# Editing a minibinder against a FkbM methyltransferase domain protein

The target is a methyltransferase FkbM domain-containing protein from Bradyrhizobium nitroreducens. The binding site spans helices and loops, where hydrophobic side chains lie among charged ones.

Target sequence: MADRLTNLRNLGFRPNNILDVGAYVGRWTEVTRRIFPEAKFLMVEAQESKRELLNAIVAGARGQAQVDIALVGSTPGEATFYEMETGSSMYPEMTAVPRTKVTKQRTTIDEVVARNGIEQIDFAKLDVQGAELDVLAGGTKLLKTCELFLLEASVAPYNEGAPLIADVVAFMSQKGFRLFDLCEIKRARSTNFVLQVDLLFARSDRDMSRGWSPA

Starting binder, 63 residues: MITSATRDGNELAVVFSNGAAAAISINEKEDVDDWEIEWFNVDSEEDKEKLREIIREFVEENR

Computed backbone of the complex, before any changes:
Amino acid sequence: MADRLTNLRNLGFRPNNILDVGAYVGRWTEVTRRIFPEAKFLMVEAQESKRELLNAIVAGARGQAQVDIALVGSTPGEATFYEMETGSSMYPEMTAVPRTKVTKQRTTIDEVVARNGIEQIDFAKLDVQGAELDVLAGGTKLLKTCELFLLEASVAPYNEGAPLIADVVAFMSQKGFRLFDLCEIKRARSTNFVLQVDLLFARSDRDMSRGWSPA
Amino acid sequence: MITSATRDGNELAVVFSNGAAAAISINEKEDVDDWEIEWFNVDSEEDKEKLREIIREFVEENR
């Protein structure tokens, strides 16, 4: 991952605002902010259990990062989510708390970006375990203005409902994006067959690879 | 020195009083010392080793 992002920097890519959707424990933002030290980051994560860790990362980032705990999808509404109850895990004593069914307010990624005071995202990563196209359907402004997308796509159909690589490429092509690079390939440990690929998409009219020689 | 500890399945997230944080992959089939840790807000290997010992003690006290 770091090598692919460094290649973008070496080509002259200088994003001002970077979006990390499905930030989880914030690792991608931590790697990426070292490569783009002048960029600002918005981390979006649906899981309440990640709040304290992501808040600590924001505090250590010296104003380079923000976090929004939010469930994003194609439209606003009410959604069912399974989550650990907040508060029972805040003490030094570690406890495994059962997940409970909770009702969460779903919003759109465009609303999350706007409410965090960000006018434009230049580079967006989406890794939401199969909801990538739903998030993008709620990101009409994001799709019109963002320059690069990094999307995780399944090759092996092991997650029901997750978009496969062909679906992701077709969707992004219809939105004016061309597949620019393959960043990471995750393989099954036992068989070495491909499970997932991180796909980098660029606007077709701003494709930096035009006129490149294979030599 | 741990100010927050949150477990979600085999994932343990801890925040320390000095502002360091760790995301820990629990593997009950392996020794705690062999668990994978992602570190945040700490760069020194010496400091990571000290924090890893605090994590070990926390885990042992809460088993």

All structures and outcomes here are computed rather than measured, with each effect judged by comparing predicted interfaces. Every variant is made from the running best, which at first is the starting binder.

## T6L

Binder T6, on the first strand, rests against target S49 and M84. Replacing it with leucine causes a large predicted loss. The binder can no longer be placed reliably, perhaps because a longer, wholly nonpolar side chain does not fit this partly polar spot.

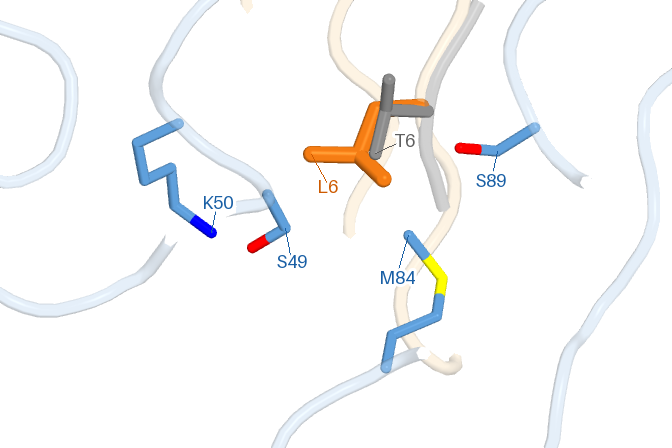
T6L overlaid on the earlier design's pose, with the old side chain in gray, the new one in orange and target S49, K50, M84 and S89 in blue. Each close-up shows one of several predicted models, with close polar atoms joined by dashes; the description keeps to bonds found in a majority of the models.

## F40I

On the fourth strand, binder F40 touches target V25, E30, L53 and I57. Isoleucine here brings a large predicted loss and leaves the docking uncertain. Both residues are hydrophobic, so the ring's reach and flat shape probably matter.

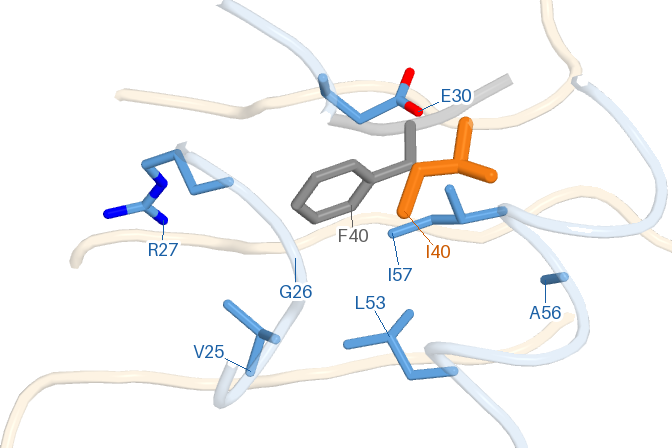
F40I with target V25, G26, R27, E30, L53, A56 and I57.

## D43E

Binder D43 lies in a loop and makes no lasting contact with the target. With glutamate, the prediction is essentially unchanged, and the edit is not kept. The longer side chain forms a salt bridge to target R34, but such pairs often add little when exposed to water, which may apply here.

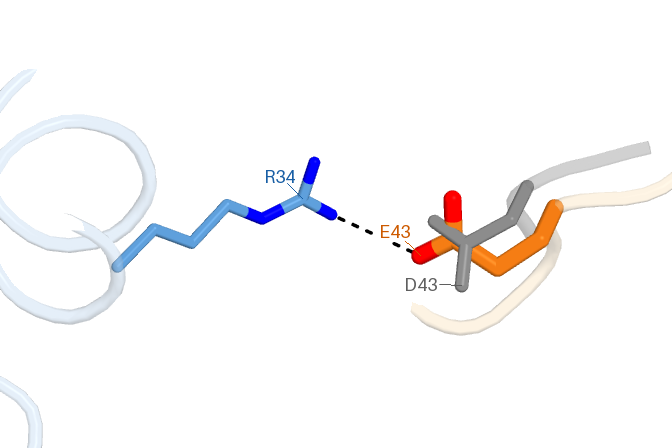
D43E with target R34.

## R7L and E11P

Binder R7, on the first strand, lies against target M94 and A96, while binder E11, on the second, touches and hydrogen-bonds to target Y24. Changing them to leucine and proline gives a large predicted loss, with no dependable binding mode. Proline lacks a backbone amide hydrogen and could disrupt the strand, but the two effects cannot be separated.

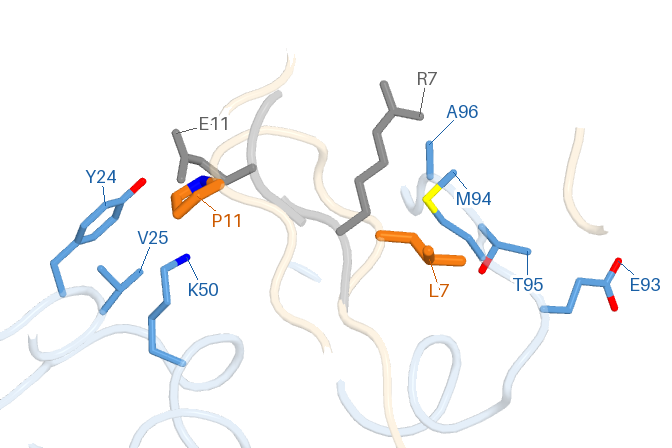
R7L and E11P overlaid on the earlier design's pose, with target Y24, V25, K50, E93, M94, T95 and A96.

## L12N

Binder L12, on the second strand, meets target M94. A predicted loss follows its change to asparagine, and the binder's placement becomes unclear. A polar amide is probably a poor partner for methionine's greasy side chain.

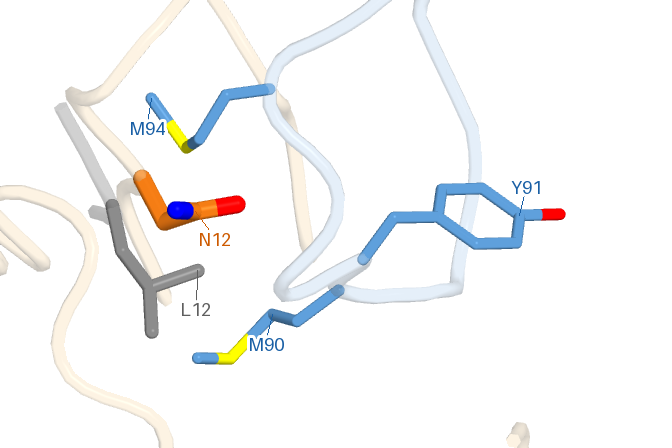
L12N with target M90, Y91 and M94.

## R7I and N41F

This variant puts isoleucine at binder R7, beside target M94 and A96, and phenylalanine at binder N41, a loop residue hydrogen-bonded to the backbone of target A56. The predicted loss is large, and no trustworthy complex emerges. Neither new side chain can make ordinary hydrogen bonds, and either edit could be responsible.

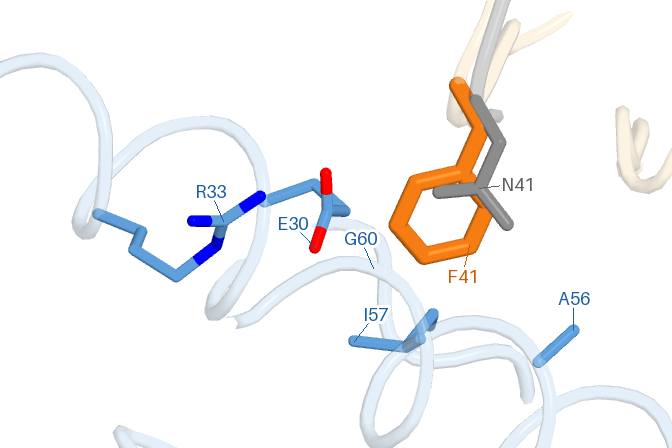
N41F with target E30, R33, A56, I57 and G60.

## E11D and E28D

Two binder glutamates are shortened: E11, the partner of target Y24, and E28, a loop residue without stable target contact. The prediction stays about level, so the starting binder remains the running best.

Binder D11 keeps the hydrogen bond to target Y24 but not the packing, suggesting that the carboxylate matters more than its reach. Binder D28 stays unengaged. Elsewhere, binder D8 picks up target M84 and binder F58 loses target P92.

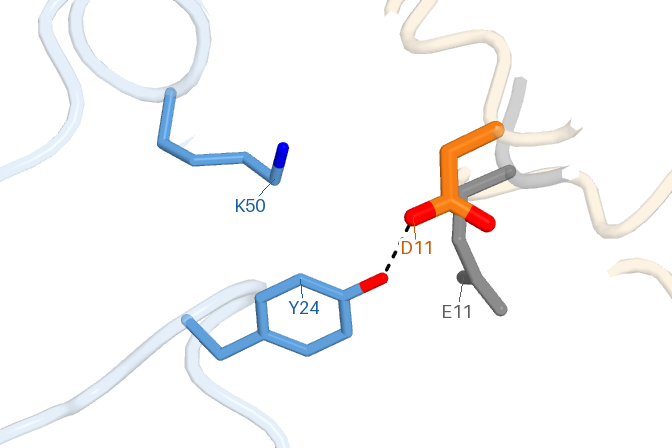
E11D with target Y24 and K50.

## A23V

Binder A23, on the third strand, contacts target V25. Valine yields a predicted gain and joins the running best.

Binder V23 still meets target V25, and binder D8 gains target M84. However, binder T6 loses target S49, and binder A13 and F40 lose target L53, so contacts alone do not explain the gain. Valine may fill the space more snugly or steady the strand, as β-branched residues often do.

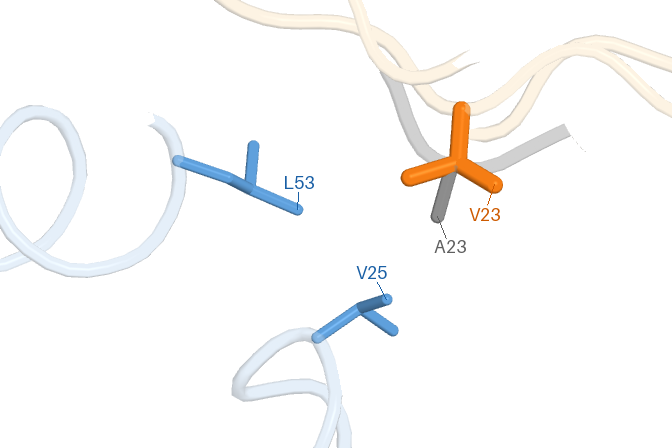
A23V with target V25 and L53.

## A21V and F40L

Binder A21, on the third strand, only grazes target L53 and A56, while binder F40 now rests on target E30 and I57. Valine and leucine at these positions together produce a large predicted loss, leaving the binding mode unresolved. Removing the ring may hurt, as it seems to in F40I, though crowding by the new valine is also possible.

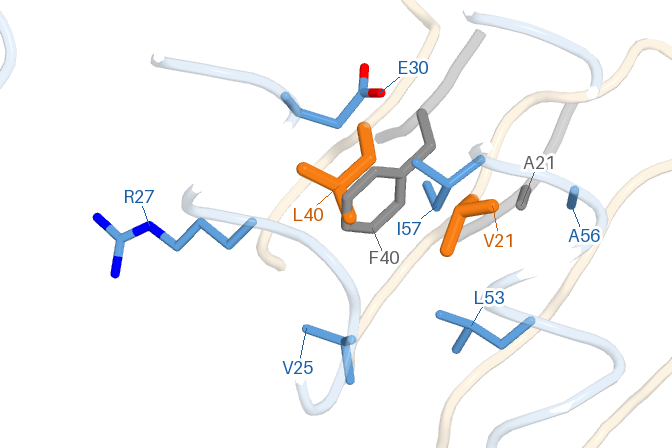
F40L and A21V with target V25, R27, E30, L53, A56 and I57.

## A13H and E38L

Binder A13, on the second strand, just brushes target L53, and binder E38, on the fourth, lies along target R27 in a salt bridge. Changing them to histidine and leucine gives a predicted gain, and both edits are carried forward.

Binder H13 reaches target V25, K50 and L53, while binder L38 touches target R27 without the charge pairing. Binder R7, F40 and N41 gain target M94, G26 and G60, respectively, and binder S4 loses its packing against target E52. Histidine may fill space that alanine leaves empty, but this variant alone cannot assign the credit.

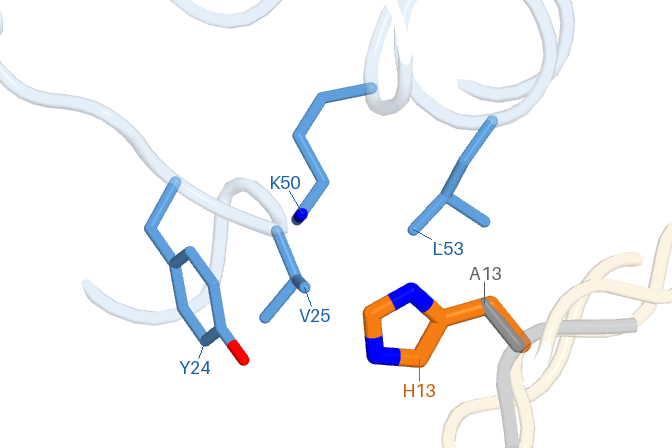
A13H with target Y24, V25, K50 and L53.

## L12Y

Binder L12, still against target M94, becomes tyrosine. The result is a predicted loss. The binder shifts, its Y12 finds no steady partner, and its R7 loses both packing and a backbone hydrogen bond with target M94. Taken with L12N, this suggests a need for a nonpolar side chain of moderate size.

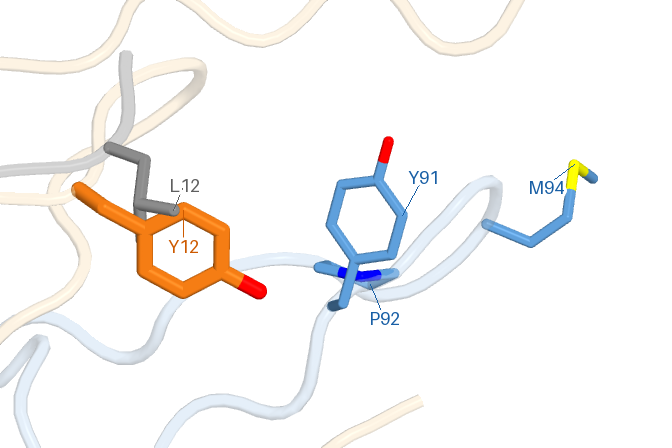
L12Y with target Y91, P92 and M94.

## V23L

Binder V23, which touches target V25, is enlarged to leucine. A large predicted loss results, and the binder has no well-defined position. Since valine outperforms both alanine and leucine, the space may be tightly limited, or β-branching may be important.

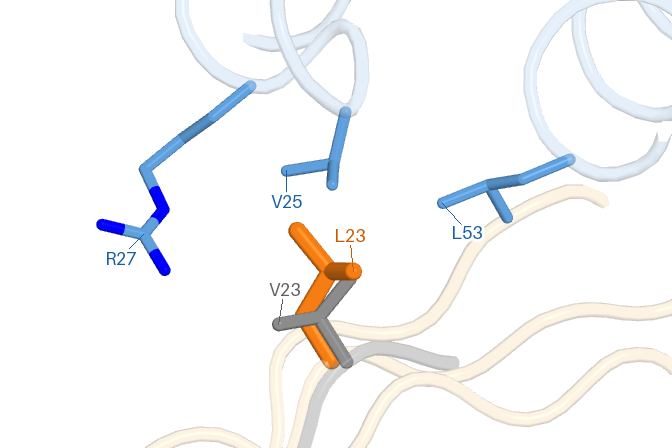
V23L with target V25, R27 and L53.

## L38E

Binder L38, lying against target R27, returns to glutamate. This is a predicted gain, and the variant becomes the running best.

The salt bridge to target R27 is restored, which is the likely reason. Binder H13 also gains target Y24, binder S4 trades its hydrogen bond to target E52 for packing, and the contacts with target G26 and G60 disappear. Only A13H now separates this design from the A23V variant, so histidine earns credit for the improvement between them.

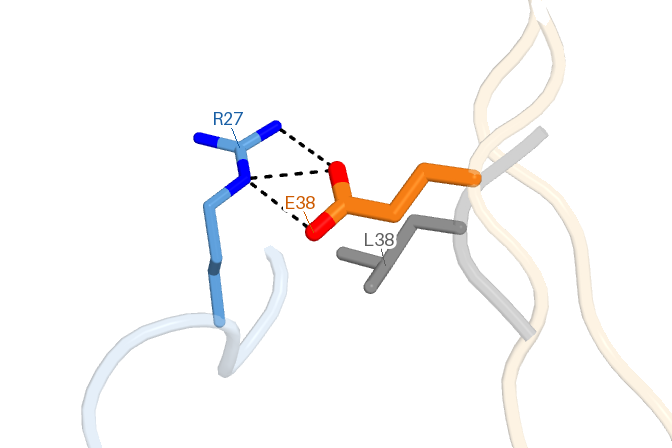
L38E with target R27.

## E11R

Binder E11 hydrogen-bonds to target Y24. Reversing its charge with arginine leads to a large predicted loss, with no reliable docking. Aspartate is tolerated here, so the position seems to favor an acidic hydrogen-bond acceptor. Positive target residues nearby may also repel arginine.

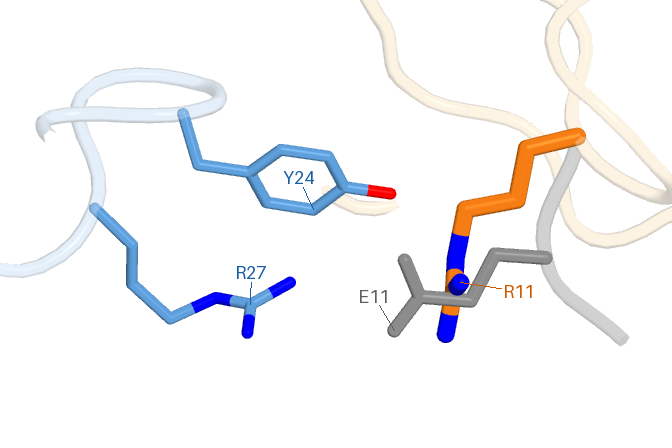
E11R with target Y24 and R27.

## N41S

Binder N41, hydrogen-bonded to the backbone of target A56, is shortened to serine. The variant shows a predicted loss. Serine keeps that bond, but binder D8 loses one to target Y24. A shorter side chain might subtly change how the binder sits, though the local contacts offer no clear explanation.

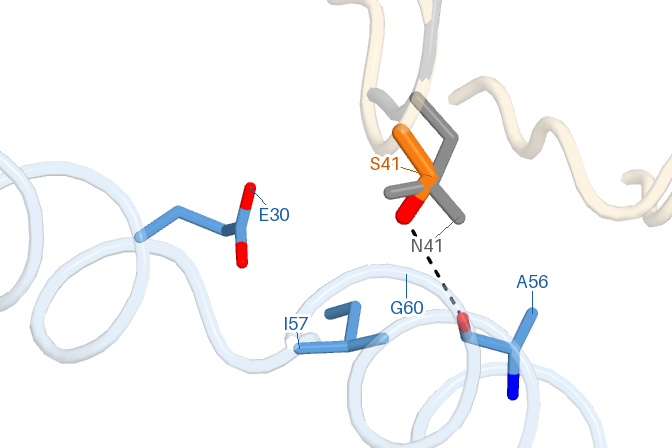
N41S with target E30, A56, I57 and G60.

## H13Y and I26V

Binder H13 touches target Y24, V25 and K50, and binder loop residue I26 touches target M94. Tyrosine and valine in their places bring a predicted gain, and both enter the running best.

Binder Y13 spreads across target V25, S49, K50 and L53 and hydrogen-bonds to that lysine, while binder V26 has no lasting target contact. Binder T6 and D8 engage target S49, with D8 hydrogen-bonding there instead of to target Y24, and binder V15 loses target L53. The larger ring and its hydroxyl plausibly suit this mixed surface, although neither edit is tested alone.

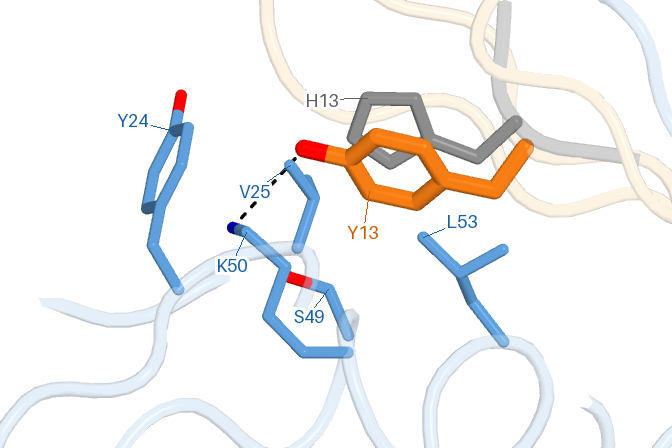
H13Y with target Y24, V25, S49, K50 and L53.

## T6H and N62R

Binder T6 again sits against target S49 and M84, and N62, on the binder's helix, meets target M94. With histidine and arginine substituted, the predicted loss is large.

Binder R62 keeps the methionine contact, but binder H6 only skims target S49, E52, G87 and S89. Binder D8 and Y13 lose target S49, while binder S4 gains a hydrogen bond to target E52. As with T6L, bulk at position 6 may be the problem, though N62R could contribute.

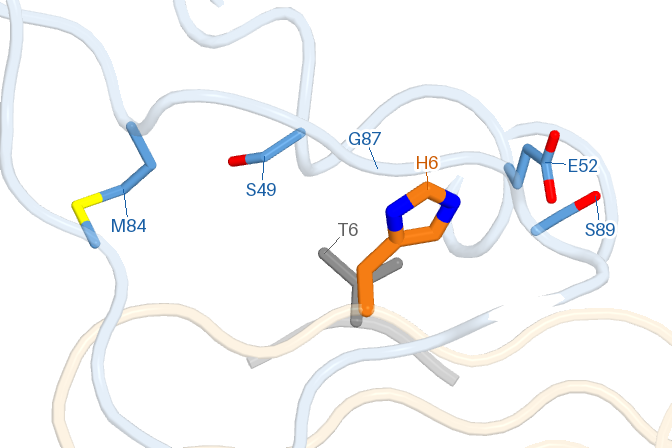
T6H with target S49, E52, M84, G87 and S89.

## The final design: A13Y, A23V and I26V

The overall best is the variant made by H13Y and I26V. It differs from the start by A13Y, A23V and I26V, shows a large predicted gain over it, and has a confidently modelled interface.

Final sequence: MITSATRDGNELYVVFSNGAAAVISVNEKEDVDDWEIEWFNVDSEEDKEKLREIIREFVEENR

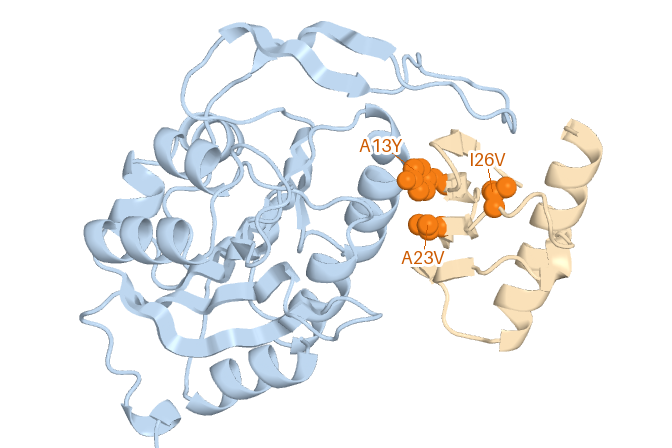
The final complex, with the target in pale blue, the binder in pale orange and side chains that differ from the start as orange spheres.

## What this target wants from a binder

Around target V25 and L53, the predictions favor a polar aromatic at binder position 13, tyrosine in the best design, and a compact valine at 23. Beside target E30 and I57, they favor phenylalanine at binder position 40. Target M94 is another focus, surrounded by binder R7, L12, F58, V59 and N62, with leucine preferred at 12.

Among polar contacts, the predictions favor glutamate at binder position 38 for target R27, an acid at 11 for target Y24, asparagine at 41 for the backbone of target A56, and a small threonine at 6 beside target S49. Binder D8 forms salt bridges with target K50 and R99, though no edit tests it.

On the binder, the predictions argue against larger residues at 6, leucine at 23, asparagine or tyrosine at 12, arginine at 11, serine at 41 and aliphatic replacements at 40. They reward side chains matched in size, shape and charge to their patch of the target more than added hydrophobicity alone.